# Side-chain swaps in a minibinder against methylmalonyl-CoA epimerase

The target was methylmalonyl-CoA epimerase.

Target sequence: MRVHHIAITVKDAKTTATFYKENFGFSQIRTFTKPDWDGSATIMQLEGMQLEIFQFKSSIKGKDDCSNLKLIGLRHISIQVNSVKEKYAELKRKGIDIDKPVKGTTCAWFCFLRDPDGIPIELYEPK

Starting binder sequence: QPPKVSDLSPEAQKEFKALTKRLKAEPGMTKSQFLNLVYKAQRKLSAKDASILFALAIRFYDEQQQ

Modelled complex:
């Protein structure tokens, strides 16, 4: 068994697809809709995992900004990188608000940024 | 139909004007840097405004580079 995908609902799928493609090298592989949707699903892929991106005209903004680790629910997406310090410098140079790298308990380095909808992304460097 | 500035709410039109003013003031700004300003502006907007704003902002940037 392996994780196949994670799904998110976003304000604008083209914004999200551009963000993940340009900053993390995801590839868009398909977009589809269904008759009873006022929106679409866009499938992005990085390595062996997919990101399913929903956009609906009727989307509802949730209250959870995922900053409180004690709140029950999904917290963040983690992307493994070769060097957190190098990726941090790259993203900071692009003007992205990104936290400084920190040494991890179970990893060498990590830090956090947020996608265009405020979804937290962890940059993860294994030991 | 291509999106128009008049399709935006007044709040989002204000954000679009600020983005265009910022780009004109910094002509060396890369597309990636400009898009990160757009992402920040979209965060406080409705989904409808965010979609329209993104389309308008990209078209403006591309036209400024030609």
């Amino acid at each position: 068994m392996r994780v196949h995908h994670i799904a998110i609902t976003v304000k604008d799928a083209k914004t999200t697809a551009t963000f993940y493609k340009e900053n993390f090298g995801f590839s868009q592989i398909r977009t589809f809709t269904k008759p009873d949707w006022d929106g679409s699903a866009t499938i992005m892929q990085l390595e062996g995992m997919q990101l399913e991106i929903f956009q609906f005209k009727s989307s509802i903004k949730g209250k959870d900004d995922c900053s409180n680790l004690k709140l029950i629910g999904l917290r963040h997406i983690s992307i493994q990188v070769n060097s957190v310090k190098e990726k941090y410098a790259e993203l900071k140079r692009k003007g992205i608000d990104i936290d400084k790298p920190v040494k991890g308990t179970t990893c060498a380095w990590f830090c956090f940024l947020r996608d265009p909808d405020g979804i937290p992304i962890e940059l993860y460097e294994p030991k | 139909q291509p999106p128009k500035v008049s399709d935006l709410s007044p709040e989002a039109q204000k954000e679009f004007k600020a983005l265009t003013k910022r780009l004109k003031a910094e002509p060396g700004m890369t597309k990636s840097q400009f898009l990160n300003l757009v992402y920040k502006a979209q965060r406080k907007l409705s989904a409808k405004d965010a979609s329209i704003l993104f389309a308008l902002a990209i078209r403006f940037y591309d036209e400024q580079q030609q």

All structures and binding effects described here were computed, and none was measured.

## F34M

With F34M, the binder was predicted to hold the target far less firmly, and no reliable bound arrangement emerged. Phe34, in the binder's second helix, had made no stable contact with the target, so contacts did not explain the loss. Its ring may have supported the binder's own fold. The starting sequence remained the working design.

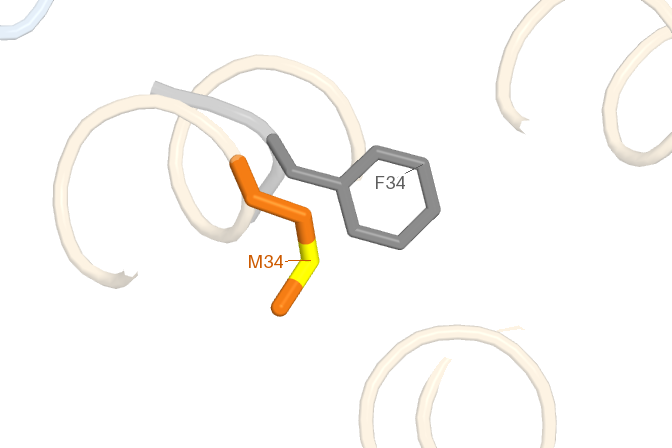
F34M, with no target residue near enough to draw; close-ups show the old side chain in gray, the new in orange and target residues in blue. Each close-up shows one of several predicted models, with close polar atoms joined by dashes; the text follows the consensus of the predictions, so the two can differ.

## L23V/Q33K/Y39F

L23V/Q33K/Y39F was a probable wash for binding. The binder's position 23 stayed off the interface, and Lys33 lay against the target's Lys94 as glutamine had. Phe39, lacking tyrosine's hydroxyl, kept the target's Thr15, Phe19 and Pro116 and added Thr18. The binder's Leu35 also settled against Thr18, while its Ser51 lost a hydrogen bond to the target's Gln55. Gains and losses may have cancelled, and the swaps were not kept.

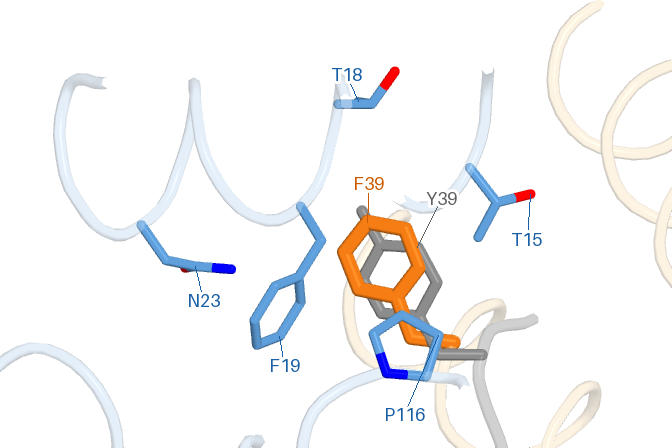
Y39F with target residues Thr15, Thr18, Phe19, Asn23 and Pro116.

## S32A/L35V/L45I/S51N

The S32A/L35V/L45I/S51N variant, built from the working design, was a much weaker binder in prediction, with no dependable placement on the target. The binder's Ser32 had touched the target's Lys94, Leu35 had grazed Thr18, the Leu45 backbone had bonded to Lys11, and Ser51 had hydrogen-bonded to Asp12 and Gln55. No single swap could be blamed, and all were dropped.

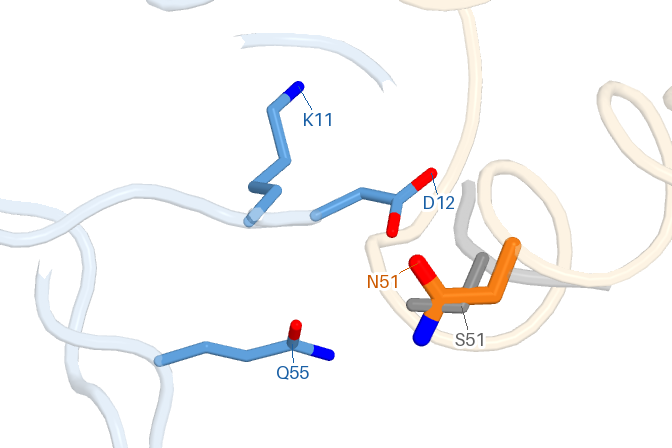
S51N with target residues Lys11, Asp12 and Gln55.

## S32G/Y39F/F54L

Compared with the working design, S32G/Y39F/F54L produced tighter predicted binding. The binder's Gly32 only brushed the target's Lys94, Phe39 traded Pro116 for Thr18, and Leu54 covered Lys14, Thr15 and Thr18 as phenylalanine had. Elsewhere, the binder's Leu35 reached the target's Glu22, and Asn36 gained a hydrogen bond to the Gly95 backbone.

These gains came despite the loss of the binder's Lys40 salt bridge to Asp97 and its Ser51 contacts with Asp12. Smaller side chains may have let the helices seat differently, though no swap was isolated. All three entered the working design.

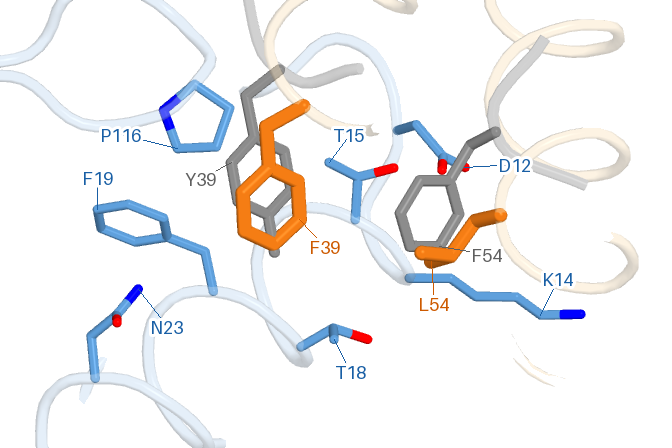
Y39F and F54L with target residues Asp12, Lys14, Thr15, Thr18, Phe19, Asn23 and Pro116.

## A55D

Predicted affinity for the A55D variant went up. Ala55, in the binder's third helix, had had no lasting contact with the target. Aspartate lay against the target's Lys14 and formed a salt bridge with it, and the binder's Ser51 gained a hydrogen bond to the same lysine. Pairing that positive charge probably accounted for the gain, and the swap was carried forward.

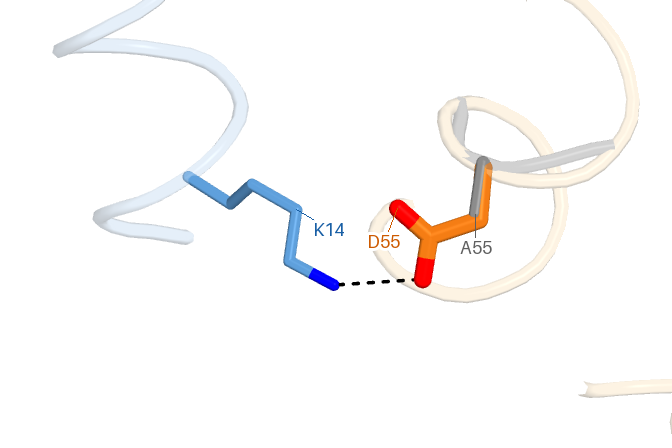
A55D with the target's Lys14.

## R43K/A47G/R59A/Q64E

With R43K/A47G/R59A/Q64E, the binder was modelled as holding the target more firmly. The binder's Lys43 preserved a backbone hydrogen bond to the target's Lys11. Gly47 only skimmed Lys11 and Asp12, whereas alanine had rested on Lys11, and positions 59 and 64 stayed clear of the target. The target's Thr18 gained contact with the binder's Leu35 and lost it with Leu54.

These small shifts offered no clear explanation, although the binder's reduced positive charge may have suited a site rich in lysine. All four swaps joined the working design.

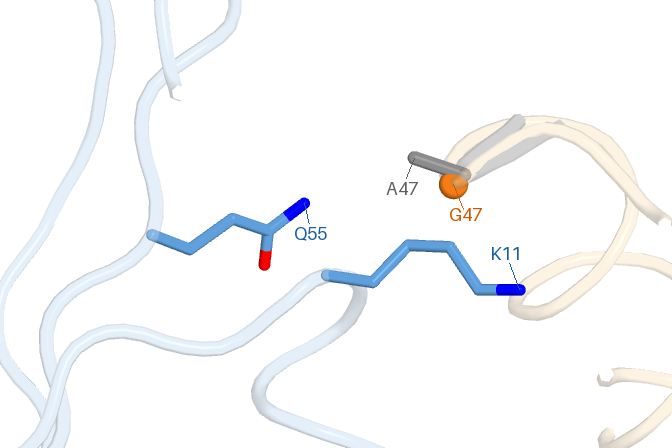
A47G with target residues Lys11 and Gln55.

## Q33E/F39H/S51D/L54Y

Q33E/F39H/S51D/L54Y was a probable severe impairment, leaving the binder's position on the target uncertain. In the working design, Gln33 hydrogen-bonded to the target's Arg93 backbone, Phe39 covered Thr15, Thr18 and Phe19, the Ser51 backbone bonded to Asp12, and Leu54 leaned on Lys14. Polar histidine on a largely nonpolar patch and an acid beside Asp12 were both plausible liabilities. None of the swaps was retained.

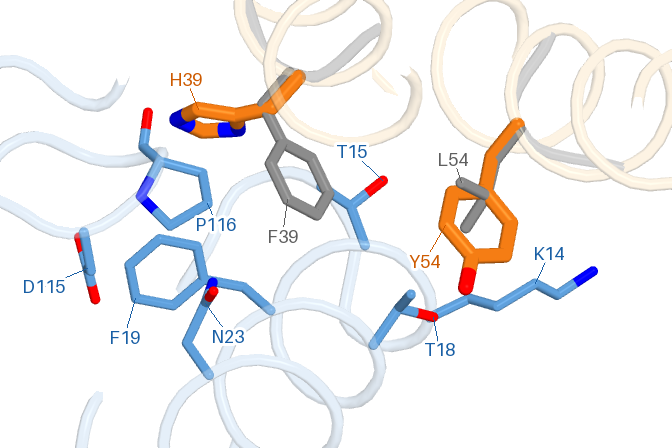
F39H and L54Y, laid onto the earlier design's pose, with target residues Lys14, Thr15, Thr18, Phe19, Asn23, Asp115 and Pro116.

## D55A

The D55A variant was predicted to be a weaker binder than the working design. Restoring alanine removed both the packing and the salt bridge with the target's Lys14. This reversal supported the inference that the charge pair itself mattered, and the binder kept Asp55.

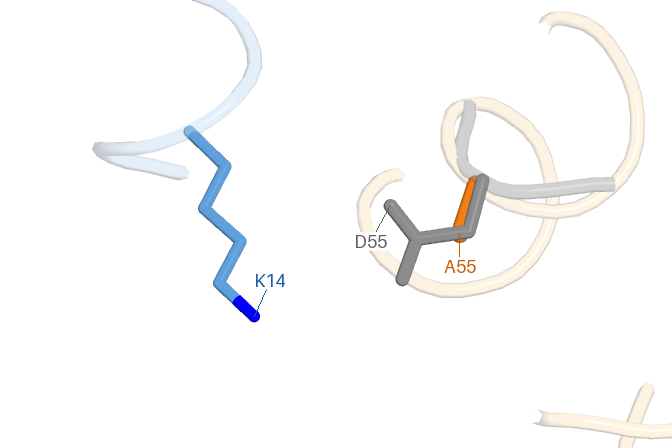
D55A with the target's Lys14.

## S51K

Relative to the working design, S51K produced much looser computed binding, with no trustworthy pose. The binder's Ser51 had bonded to the target's Asp12 through its backbone, implying a close approach. Lysine might have paired with that acid, but more likely crowded the site or repelled the target's nearby Lys14. Limited room would also fit the losses in designs carrying asparagine or aspartate here. Serine stayed.

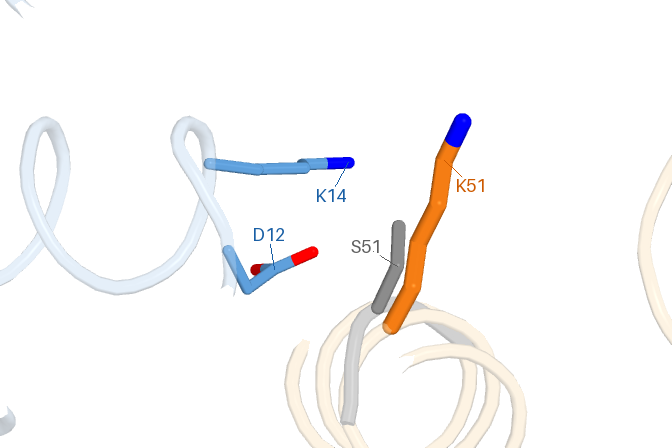
S51K with target residues Asp12 and Lys14.

## Q33E

Predicted affinity for the Q33E variant fell sharply. The binder's Glu33 still touched the target's Lys94 but lost the hydrogen bond to the Arg93 backbone, and Leu35 came away from Thr18. Glutamine's amide can donate a hydrogen bond to a backbone carbonyl, whereas a carboxylate cannot and is repelled by it. That reading also fitted the earlier tolerance of lysine, another donor. Gln33 was retained.

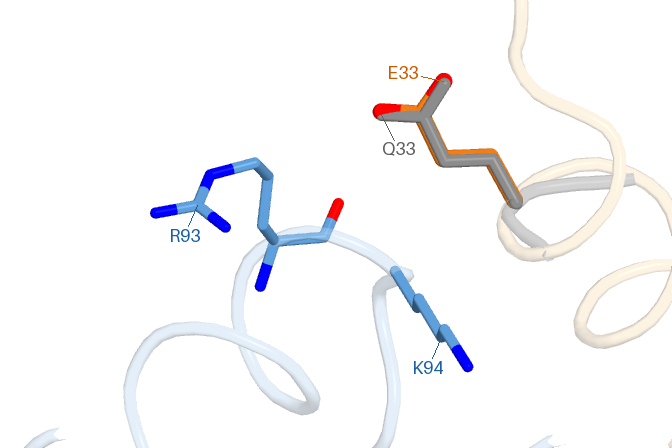
Q33E with target residues Arg93 and Lys94.

## Q33E/F39M/Q42L

With Q33E/F39M/Q42L, the binder was expected to hold the target far less firmly, and its placement became unreliable. Methionine replaced the binder's ring over the target's Thr15, Thr18 and Phe19, and leucine could not reproduce Gln42's side-chain hydrogen bond to Thr15. Because Q33E alone had been so costly, the other swaps could not be judged. The design was set aside.

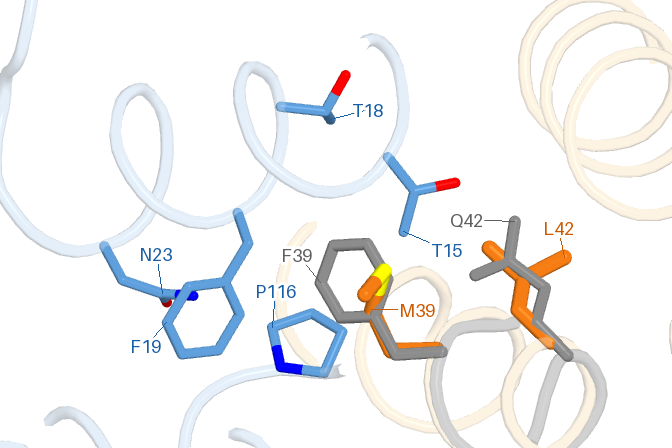
F39M and Q42L, laid onto the earlier design's pose, with target residues Thr15, Thr18, Phe19, Asn23 and Pro116.

## Q33W/Q42R/S51N

Q33W/Q42R/S51N was another probable severe impairment, without a credible model of the complex. Each swap enlarged a hydrogen-bonding binder residue: Gln33 at the target's Arg93, Gln42 at Lys11 and Thr15, and Ser51 at Asp12. Crowding was a reasonable guess, but its source could not be located. The working design stood.

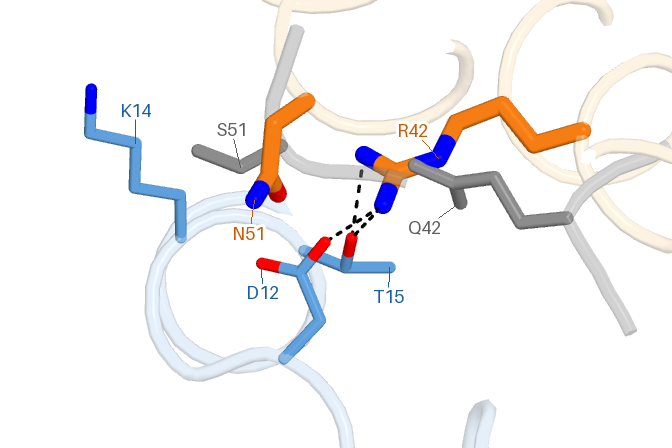
Q42R and S51N with target residues Asp12, Lys14 and Thr15.

## L45E

The L45E variant, made from the working design, was the weaker binder in the model. Position 45, in the loop between the binder's second and third helices, kept its backbone hydrogen bond to the target's Lys11, and glutamate added no salt bridge. The contacts therefore left the loss unexplained. Leucine may have steadied the loop by packing within the binder, and it was kept.

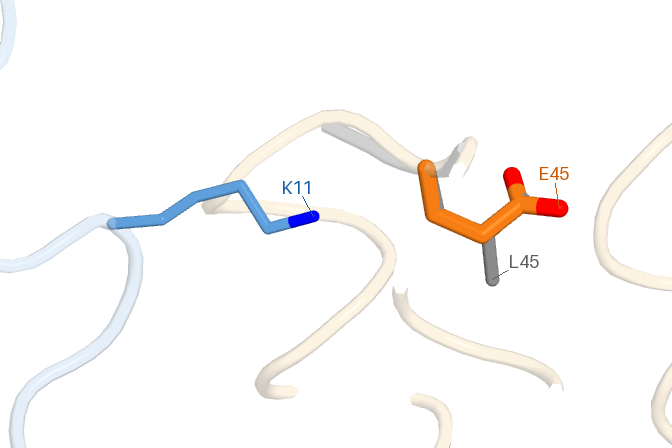
L45E with the target's Lys11.

## K40N

Compared with the working design, K40N produced looser predicted binding. The binder's Lys40 had hydrogen-bonded to the backbone of the target's Gly95, whereas asparagine made no persistent contact, and Leu35 slipped off Thr18. Asparagine can also donate hydrogen bonds but was probably too short to reach this target loop. The swap was discarded.

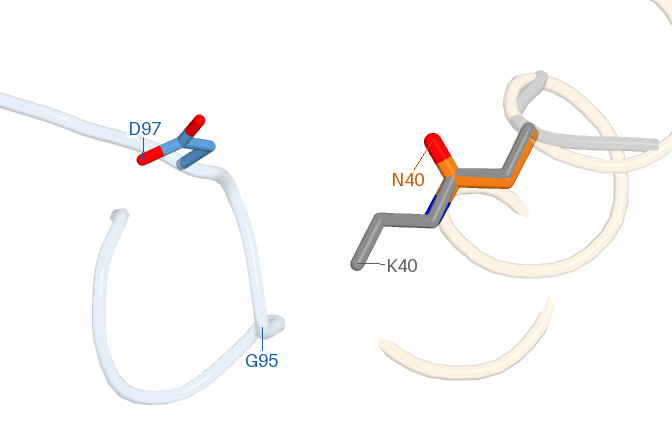
K40N with target residues Gly95 and Asp97.

## L45Y

Predicted affinity for the L45Y variant dropped steeply. The backbones of the binder's residues 42 and 45 both lost their hydrogen bonds to the target's Lys11. The binder's Leu35 also left Thr18, and a new contact between its Ala50 and the target's Asp12 did not compensate. As with glutamate, replacing leucine may have unsettled the loop, here enough to misalign the backbone around Lys11. Leu45 remained.

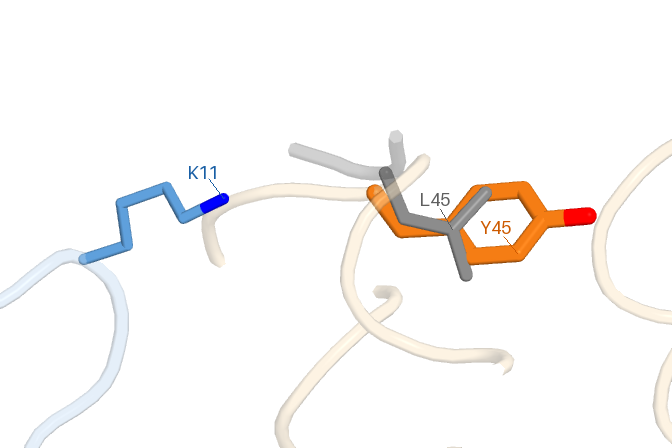
L45Y with the target's Lys11.

## N36L/S46Y/G47R/L54W

With N36L/S46Y/G47R/L54W, the binder's predicted hold was far weaker, and no convincing pose was found. Leucine removed the amide through which the binder's Asn36 bonded to the backbone of the target's Lys94 and Gly95. The other swaps put bulk at positions 46 and 47, near the target's Lys11, and at 54, against Lys14. Any could have contributed, and none was adopted.

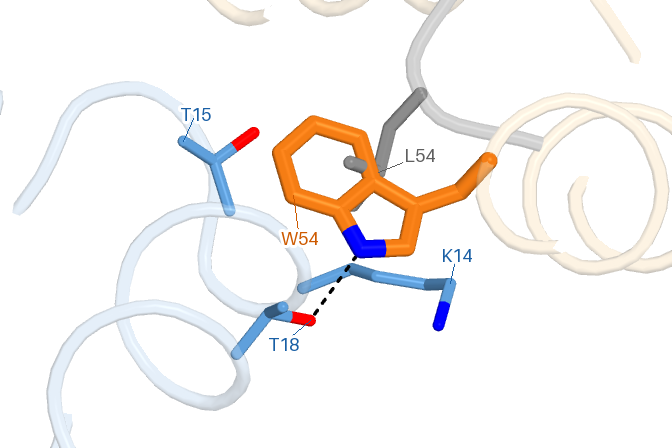
L54W with target residues Lys14, Thr15 and Thr18.

## L35F/F39Y/L45D/L54P

L35F/F39Y/L45D/L54P probably impaired binding greatly, and the bound arrangement was left unresolved. The swaps enlarged the binder's Leu35, which had lain on the target's Thr18 and Glu22, restored the hydroxyl at 39, put an acid in the loop and placed proline in the third helix. Proline tends to break helices, and an acid at 45 had already been unfavorable, but the effects could not be separated. The working design was unchanged.

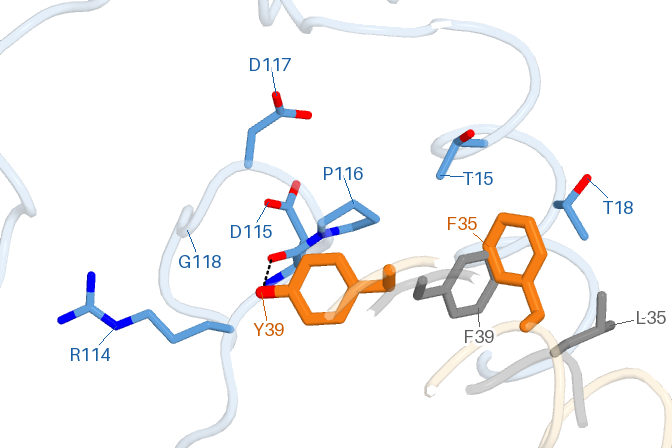
F39Y and L35F with target residues Thr15, Thr18, Arg114, Asp115, Pro116, Asp117 and Gly118.

## F39I

The F39I variant was computed to be a much weaker binder than the working design. The binder's Ile39 still touched the target's Thr15 and Phe19 but exchanged Thr18 for Pro116. Tyrosine had touched the same residues in the starting design, so that exchange alone hardly explained so large a loss. A flat aromatic ring probably filled the patch better than a branched aliphatic chain. Phe39 stayed.

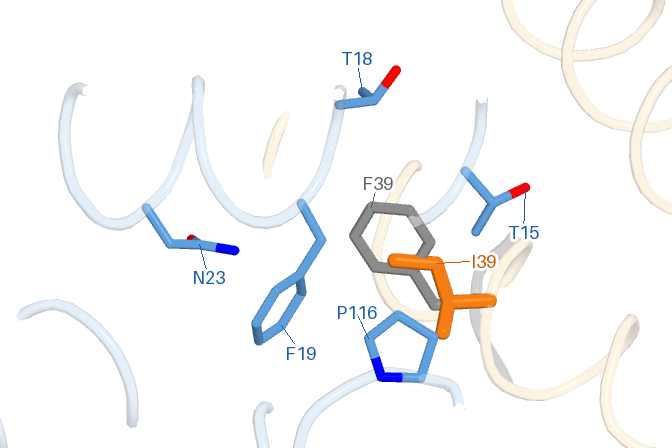
F39I with target residues Thr15, Thr18, Phe19, Asn23 and Pro116.

## What the predictions favored

The best design carried S32G/Y39F/R43K/A47G/F54L/A55D/R59A/Q64E. It was predicted to bind far better than the starting sequence, with a confidently modelled interface.

Final binder sequence: QPPKVSDLSPEAQKEFKALTKRLKAEPGMTKGQFLNLVFKAQKKLSGKDASILLDLAIAFYDEEQQ

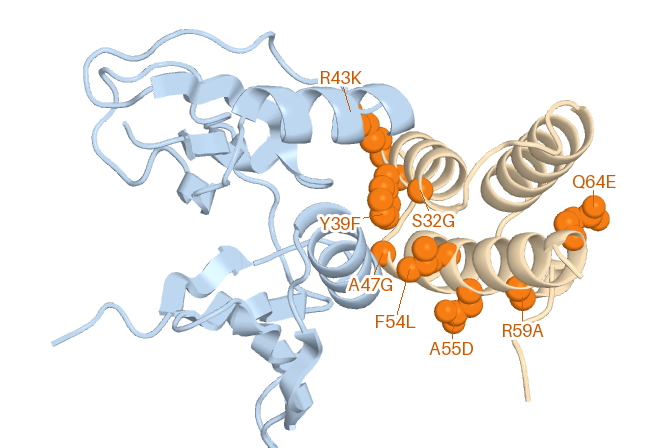
The final complex, with the target in pale blue, the binder in pale orange and side chains that differ from the start as orange spheres.

The predictions favored a nonpolar center, with an aromatic ring at binder position 39 over the target's Thr15, Thr18 and Phe19. Leucines flanked it, at 35 against Thr18 and Glu22 and at 54 against Lys14, although neither was tested alone.

On one side, they favored hydrogen-bond donors able to reach the target's backbone from Arg93 to Gly95: the binder's Gln33, Asn36 and long Lys40. On the other, the backbone of binder residues 42, 43 and 45 held the target's Lys11, apparently helped by leucine at 45, while Gln42 bonded to Thr15. A small serine at 51 suited the approach to the target's Asp12, and aspartate at 55, paired with its Lys14, gave the clearest single gain.

The predictions argued against glutamate at binder position 33, isoleucine at 39, asparagine at 40, glutamate or tyrosine at 45, lysine at 51 and loss of the acid at 55. They also favored keeping Phe34, even though it made no stable contact with the target.